# Fitting a nanobody to a DUF2283 protein

How can a binder cover greasy side chains while satisfying the charged groups beside them? This site on a DUF2283 domain-containing protein from Marinitoga mixes aromatic and aliphatic residues with acidic ones, and burying an unpaired charge is costly.

Target: MKNKYGYSPKGDVVYIKLKDSKSKYGDMIDDNIVLFFDDDTDEIVGIEILSFKKTLEKGNLERKLKNYNLNIFDDLKKIYSSTNIS

Starting nanobody: QVQLQESGGGLVQAGSSLRLACAATGSVSSIISMGWYRQAPGKQRGMVAIISSGGSIDYADSVKGRFTISRDNAKNTVYLQMNSLKPEDTATYYCHATNLEARGGSVYRVKYWGQGTQVTVSS

Modelled complex:
């Protein structure tokens, strides 16, 4: 996928960068999901998923992302596959 | 677009309870949070309680243990149960919602406010 991302194995946390931003703020919209927005424009610039593998495996993440018009579920599945090779 | 309609304010004595309601209509499936802010004369508007679409809740320290926010997803309505009211709770209470809206190939967080409902707590 075209979005850049980071994965922290110690915390099982994924961050996906959707857009460059010089200053951003976070909004925890779920126990495991934080959305980041540009401070000046309120444009979405990133998403952080906590307990990533566990949250993805529970099977309700796709519906949540579709409701918010966030088309990143395929990116998350690719990240999941790449982190299981270790 | 989201429209917010508030109800439930009033004049009560200290120690009483009130329940505020805020019904959301319009593009409600993309709302990521709803909640309540309040503003007393001469003060800045401050957060009271926010509930996220995933169910996470945040309260101002001054209302913890006395106020309870809840949501009825079927009616797209949030409630604020206000118990043990104090004169310091006197304020205009505003419903607030944030929505994700697509504009020109990007997605934005857009804020919506209700008209406000007055809560007055006499000693």
């Amino acid at each position: 996928m075209k979005n850049k991302y980071g994965y922290s194995p110690k915390g099982d946390v994924v961050y996906i960068k959707l857009k460059d931003s010089k200053s951003k703020y976070g909004d925890m919209i779920d126990d495991n999901i934080v959305l980041f927005f540009d401070d000046d424009t309120d444009e979405i610039v990133g998403i952080e998923i906590l307990s990533f593998k566990k949250t993805l495996e529970k099977g309700n993440l796709e519906r949540k992302l579709k409701n918010y018009n966030l088309n990143i579920f395929d990116d998350l599945k690719k990240i999941y596959s790449s982190t299981n090779i270790s | 677009q989201v429209q917010l309609q508030e109800s439930g304010g009033g004049l009560v004595q200290a120690g009483s309870s009130l329940r505020l309601a805020c019904a959301a209509t319009g593009s409600v499936s993309s709302i990521i949070s709803m909640g309540w802010y309040r503003q007393a004369p001469g003060k800045q508007r401050g957060m009271v309680a926010i509930i996220s679409s995933g169910g996470s809740i945040d309260y101002a320290d001054s209302v913890k243990g006395r106020f309870t926010i809840s949501r009825d997803n079927a009616k797209n309505t949030v409630y604020l149960q206000m118990n043990s009211l104090k004169p310091e709770d006197t304020a205009t209470y505003y419903c607030h919602a944030t929505n994700l809206e697509a504009r020109g190939g990007s997605v934005y967080r857009v804020k919506y406010w209700g008209q406000g409902t007055q809560v007055t707590v006499s000693s």

All structures and binding changes here come from computation, not measurement. Numbering runs sequentially along each chain, without an antibody scheme. Every edit is to the binder, and each mutant is built on and compared with the incumbent, the best design so far.

## The CDR3 and CDR2 loops

Q: Binder Ser106 hydrogen-bonds to and rests against target Glu43. Would dropping Ser106 to Tyr from the panel mean missing a better predicted binder?

A: No, predicted binding declines. The mutant has no reliable pose, perhaps because the ring is too bulky here.

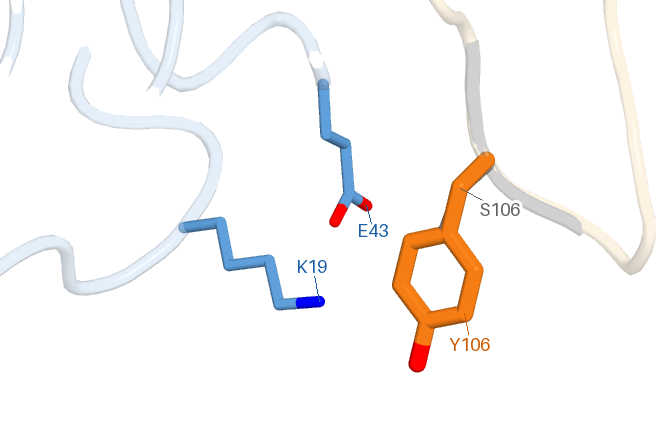
Ser106 to Tyr near target Lys19 and Glu43, with the old side chain gray, the new one orange and target residues blue. In every panel, a dashed line is a polar contact in that particular model; a bond that most other predictions lack is treated as absent in the text.

Q: Binder Gly54 makes a backbone hydrogen bond with target Ile29. Does Gly54 to Ile enhance predicted affinity?

A: Yes, and it becomes the incumbent. Ile54 lies against target Met28 and Asp30. The added nonpolar contact apparently outweighs losing that backbone bond, binder Ser52's contact with target Ile29 and binder Ser53's bond to target Tyr68.

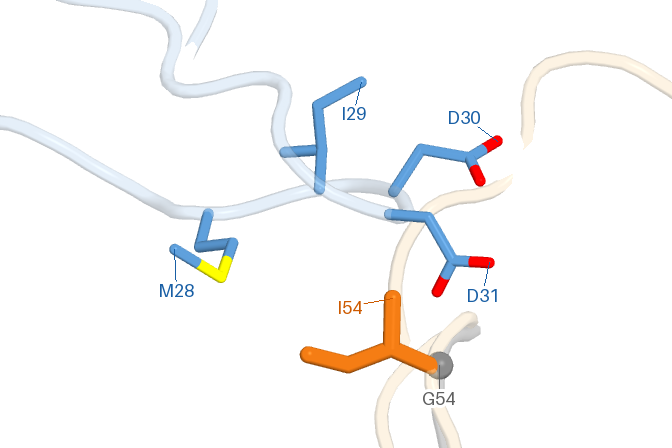
Gly54 to Ile beside target Met28, Ile29 and Asp30, with the old binder laid onto the new pose.

Q: Binder Leu100 touches target Leu35, Phe37 and Tyr68, while Ser106 bonds to target Glu43. Should I prioritize Leu100 to Ile with Ser106 to Asn?

A: No, predicted binding falls. Ile100 loses target Leu35, while Asn106 keeps Glu43 and adds a hydrogen bond to target Lys19. Either edit could be responsible.

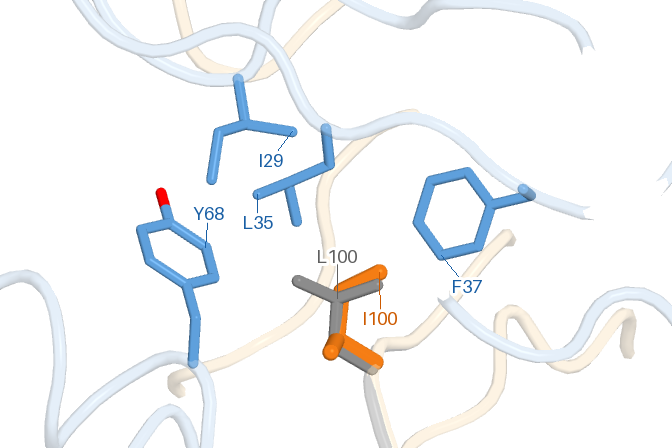
Leu100 to Ile among target Leu35, Phe37 and Tyr68.

Q: Binder Ala102 rests on target Asn69. Would skipping Ala102 to Tyr cost me a better predicted binder?

A: No, modelled binding is about the same, so Ala102 stays. The ring finds no partner beyond Asn69, which may explain why it adds nothing.

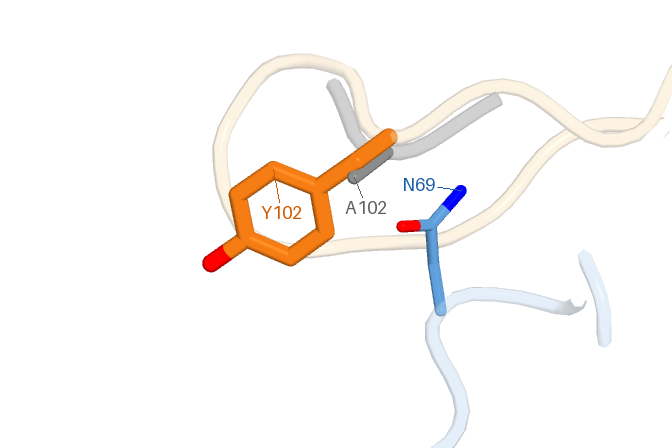
Ala102 to Tyr beside target Asn69.

## The acidic residues

Q: Binder Arg109 lies against target Tyr25 and Phe37, forms a salt bridge with Asp27 and bonds backbone to backbone with Asp42. Does Arg109 to Tyr enhance computed affinity?

A: No, it is greatly diminished, and no dependable pose emerges. Tyrosine could cover the rings but cannot form the salt bridge, a likely reason.

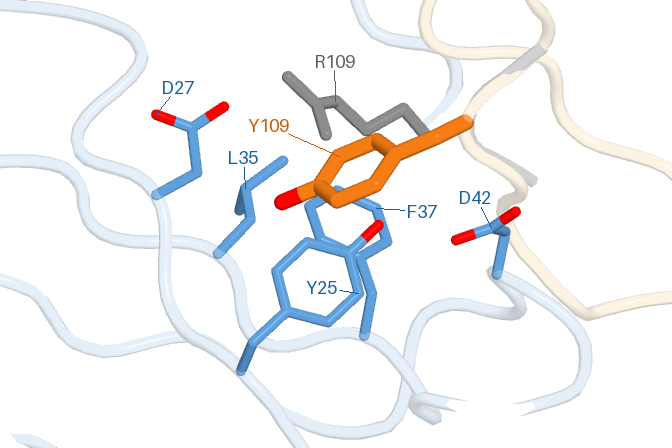
Arg109 to Tyr, laid onto the earlier pose, near target Tyr25, Asp27, Phe37 and Asp42.

Q: Binder Ile54 contacts target Met28 and Asp30. Does Ile54 to Glu deserve priority?

A: No, predicted binding falls steeply, and the pose is uncertain. A carboxylate probably suits neither greasy Met28 nor negative Asp30.

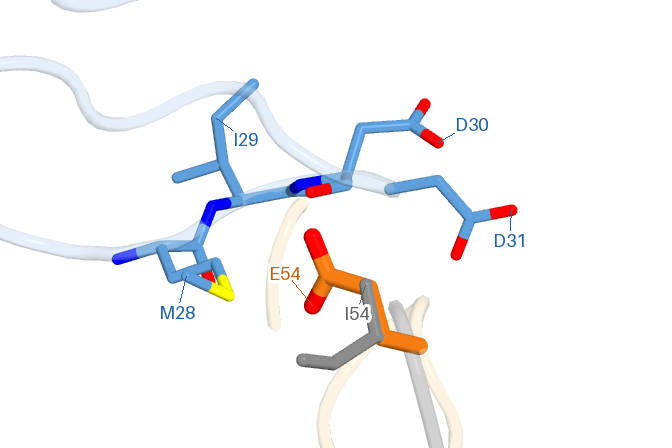
Ile54 to Glu, laid onto the earlier pose, near target Met28, Asp30 and Asp31.

Q: Binder Ser106 bonds to target Glu43, and Arg109 pairs with target Asp27. Would I regret dropping Ser106 to Arg with Arg109 to Phe?

A: No, predicted binding declines sharply, with no trustworthy pose. The edits cannot be separated, but a positive charge at 106 does not rescue this mutant.

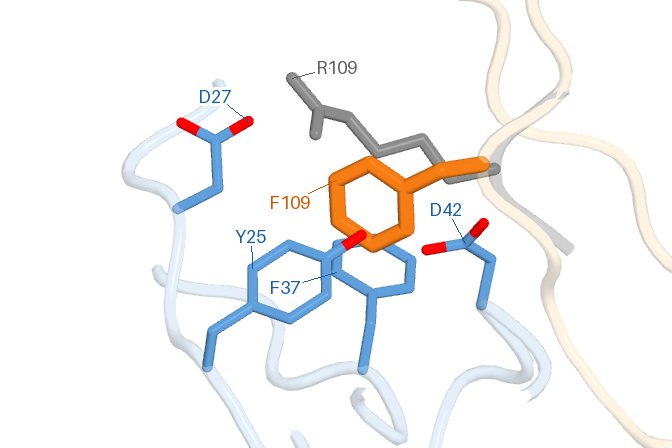
Arg109 to Phe, laid onto the earlier pose, near target Tyr25, Asp27 and Phe37.

Q: Does Ser106 to His, replacing the binder's hydroxyl at target Glu43, enhance predicted affinity?

A: No, it is much diminished. His106 still touches and bonds to Glu43, so the contacts do not explain the loss. As with tyrosine, size may matter.

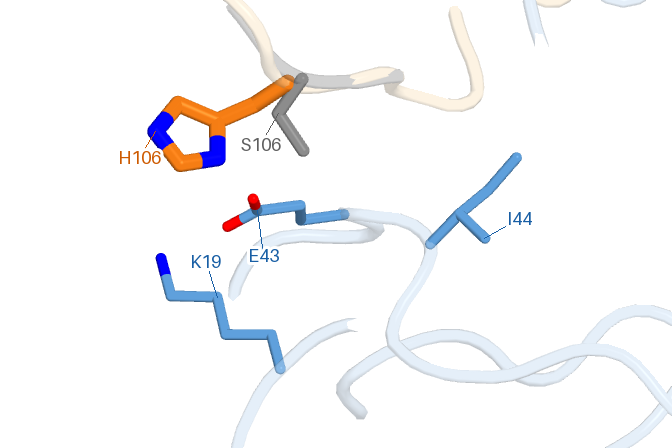
Ser106 to His near target Lys19, Glu43 and Ile44.

## The aromatic patch and its borders

Q: Binder Leu100 sits against target Leu35, Phe37 and Tyr68. Should I prioritize Leu100 to Thr?

A: Yes, predicted binding rises, and this is the new incumbent. Thr100 gives up Leu35, keeps both rings and bonds through its backbone to target Asn69. Binder Ser30 now touches target Tyr68, Ile31's backbone bonds to that tyrosine, and binder Ile32 reaches target Asp27. The smaller residue may let CDR1 settle closer.

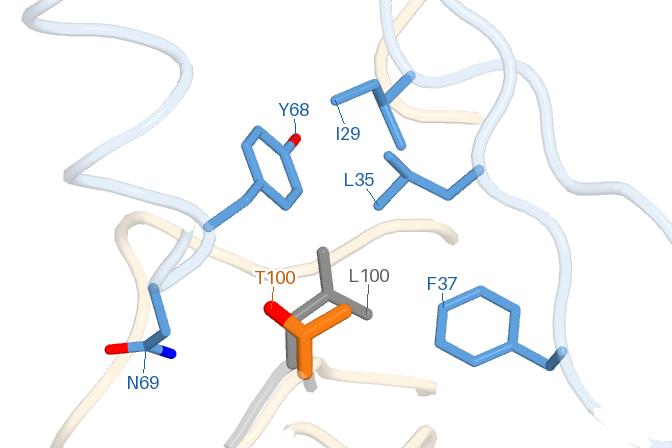
Leu100 to Thr near target Phe37, Tyr68 and Asn69.

Q: Binder Ser53 now bonds to the backbone of target Ile29. Would leaving out Ser53 to Asn mean missing a better predicted binder?

A: No, modelled binding drops sharply. Asn53 keeps that bond and adds one to target Tyr68, but binder Ile31 loses its own bond there, and Arg109's salt bridge moves from target Asp27 to Asp42. These shifts may outweigh the gain.

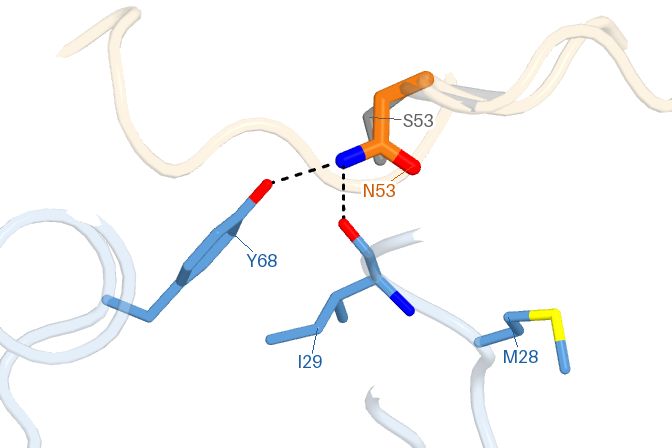
Ser53 to Asn near target Met28, Ile29 and Tyr68.

Q: Binder Ser29 touches target Asn67, and Arg109 contacts target Tyr25, Asp27, Phe37 and Asp42. Does Ser29 to Asp with Arg109 to Tyr enhance computed affinity?

A: No, it is greatly diminished, without a credible pose. Tyr109 does similar harm alone, so little can be learned about Asp29.

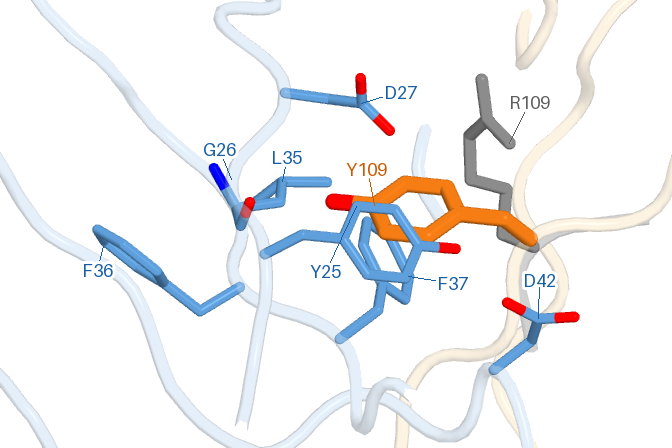
Arg109 to Tyr, laid onto the earlier pose, near target Tyr25, Asp27 and Phe37.

Q: Binder Val28 has no steady target contact, while Tyr108 leans on target Asp42 and Glu43. Should I prioritize Val28 to Thr with Tyr108 to Phe?

A: No, predicted binding falls. Thr28 finds no lasting partner, and Phe108 keeps only Glu43. The missing hydroxyl may matter, but neither edit is tested alone.

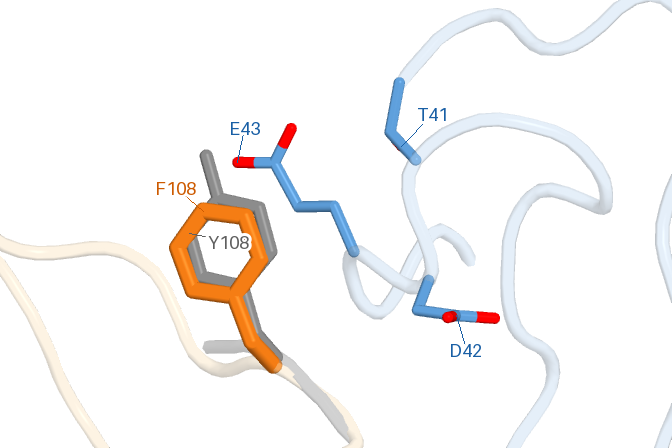
Tyr108 to Phe near target Thr41, Asp42 and Glu43.

Q: Binder Ser53 bonds to target Ile29's backbone, and Thr98 makes no steady target contact. Would dropping Ser53 to Asn with Thr98 to Ala mean missing a better predicted binder?

A: Yes, predicted binding improves, and the pair joins the incumbent. Asn53 bonds to target Tyr68 instead of Ile29, while Ala98 still has no steady partner. Since Asn53 alone does badly, Ala98 makes the difference in this background. The contacts do not show how, though it may alter how CDR3 sits.

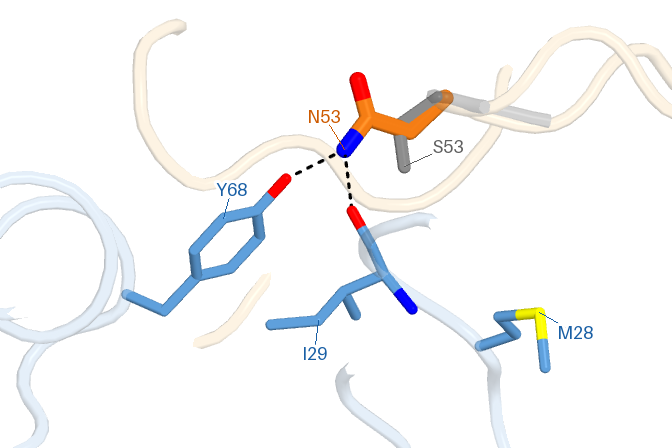
Ser53 to Asn beside target Met28, Ile29 and Tyr68.

## Around target Tyr25, Phe37 and Tyr68

Q: Binder Arg109 spans target Tyr25 and Phe37 while pairing with Asp27. Does Arg109 to Ile enhance predicted affinity?

A: No, it is far lower, and the pose is unresolved. Nonpolar contact alone seems unable to replace arginine's reach and charge.

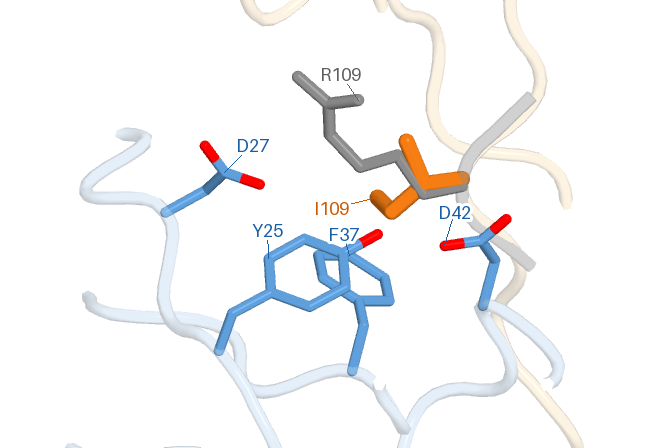
Arg109 to Ile, laid onto the earlier pose, near target Tyr25, Asp27 and Phe37.

Q: Binder Ile31 bonds through its backbone to target Tyr68. Should I prioritize Ile31 to Tyr?

A: No, computed binding falls heavily. Tyr31 touches target Ile29, Asn67 and Tyr68, and new polar contacts link binder Asn53 to target Met28's backbone and binder Lys111 to target Asp42. However, the backbone bond to Tyr68 disappears, binder Ser30 leaves Tyr68, and binder Ile32 leaves target Asp27 and Ile29. The ring probably displaces its neighbours.

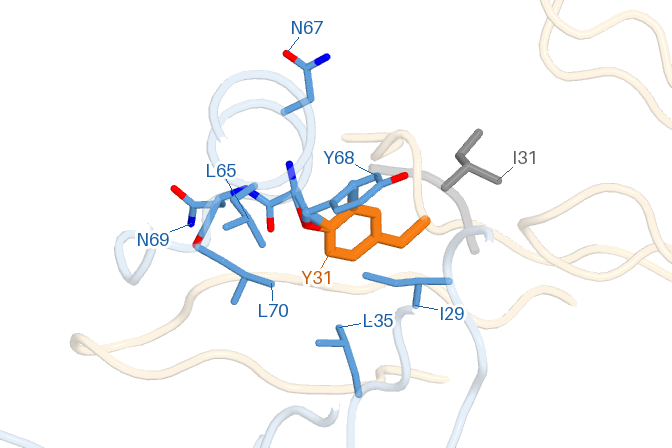
Ile31 to Tyr among target Ile29, Asn67 and Tyr68.

Q: Binder Arg109 still holds its salt bridge to target Asp27. Would discarding Arg109 to His cost me a better predicted binder?

A: No, predicted binding declines steeply, with no convincing pose. Histidine is shorter and mostly uncharged at neutral pH, so it probably cannot sustain the bridge.

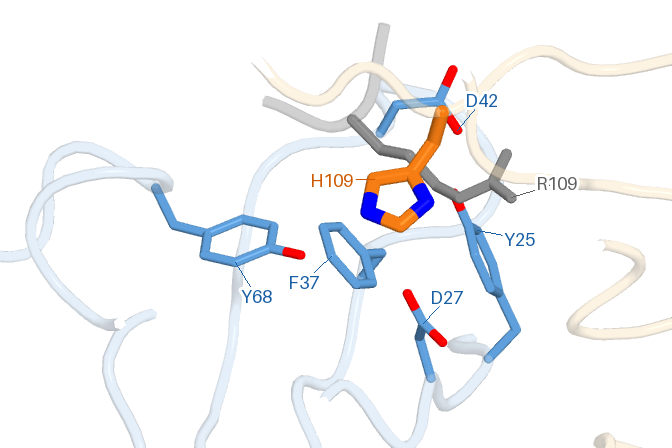
Arg109 to His, laid onto the earlier pose, near target Tyr25, Asp27 and Phe37.

## What this target wants

The best design carries Ser53 to Asn, Gly54 to Ile, Thr98 to Ala and Leu100 to Thr. It is predicted to bind far better than the start, with moderate confidence in its interface.

Final nanobody: QVQLQESGGGLVQAGSSLRLACAATGSVSSIISMGWYRQAPGKQRGMVAIISNIGSIDYADSVKGRFTISRDNAKNTVYLQMNSLKPEDTATYYCHAANTEARGGSVYRVKYWGQGTQVTVSS

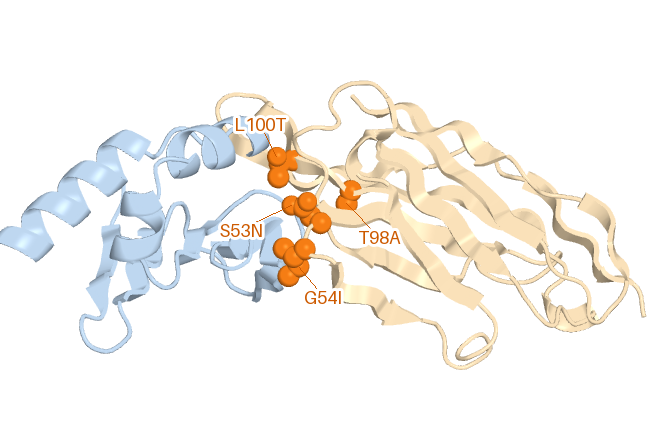
The final complex, with the target pale blue, the binder pale orange and the changed side chains as orange spheres.

The predictions favor a long, positive arginine at binder position 109, pairing with target Asp27 across Tyr25 and Phe37. They favor nonpolar Ile54 against target Met28 and compact Thr100 against target Phe37 and Tyr68, with binder residues 30 to 32 close by. Small, polar Ser106 suits target Glu43, next to the backbone bond between binder Val107 and target Ile44. Asn53 is favored only together with Ala98.

On the same computed evidence, avoid replacing Arg109, placing an acid at binder position 54, or putting rings at 31 or 106. A ring at 102 is tolerated but brings no predicted gain.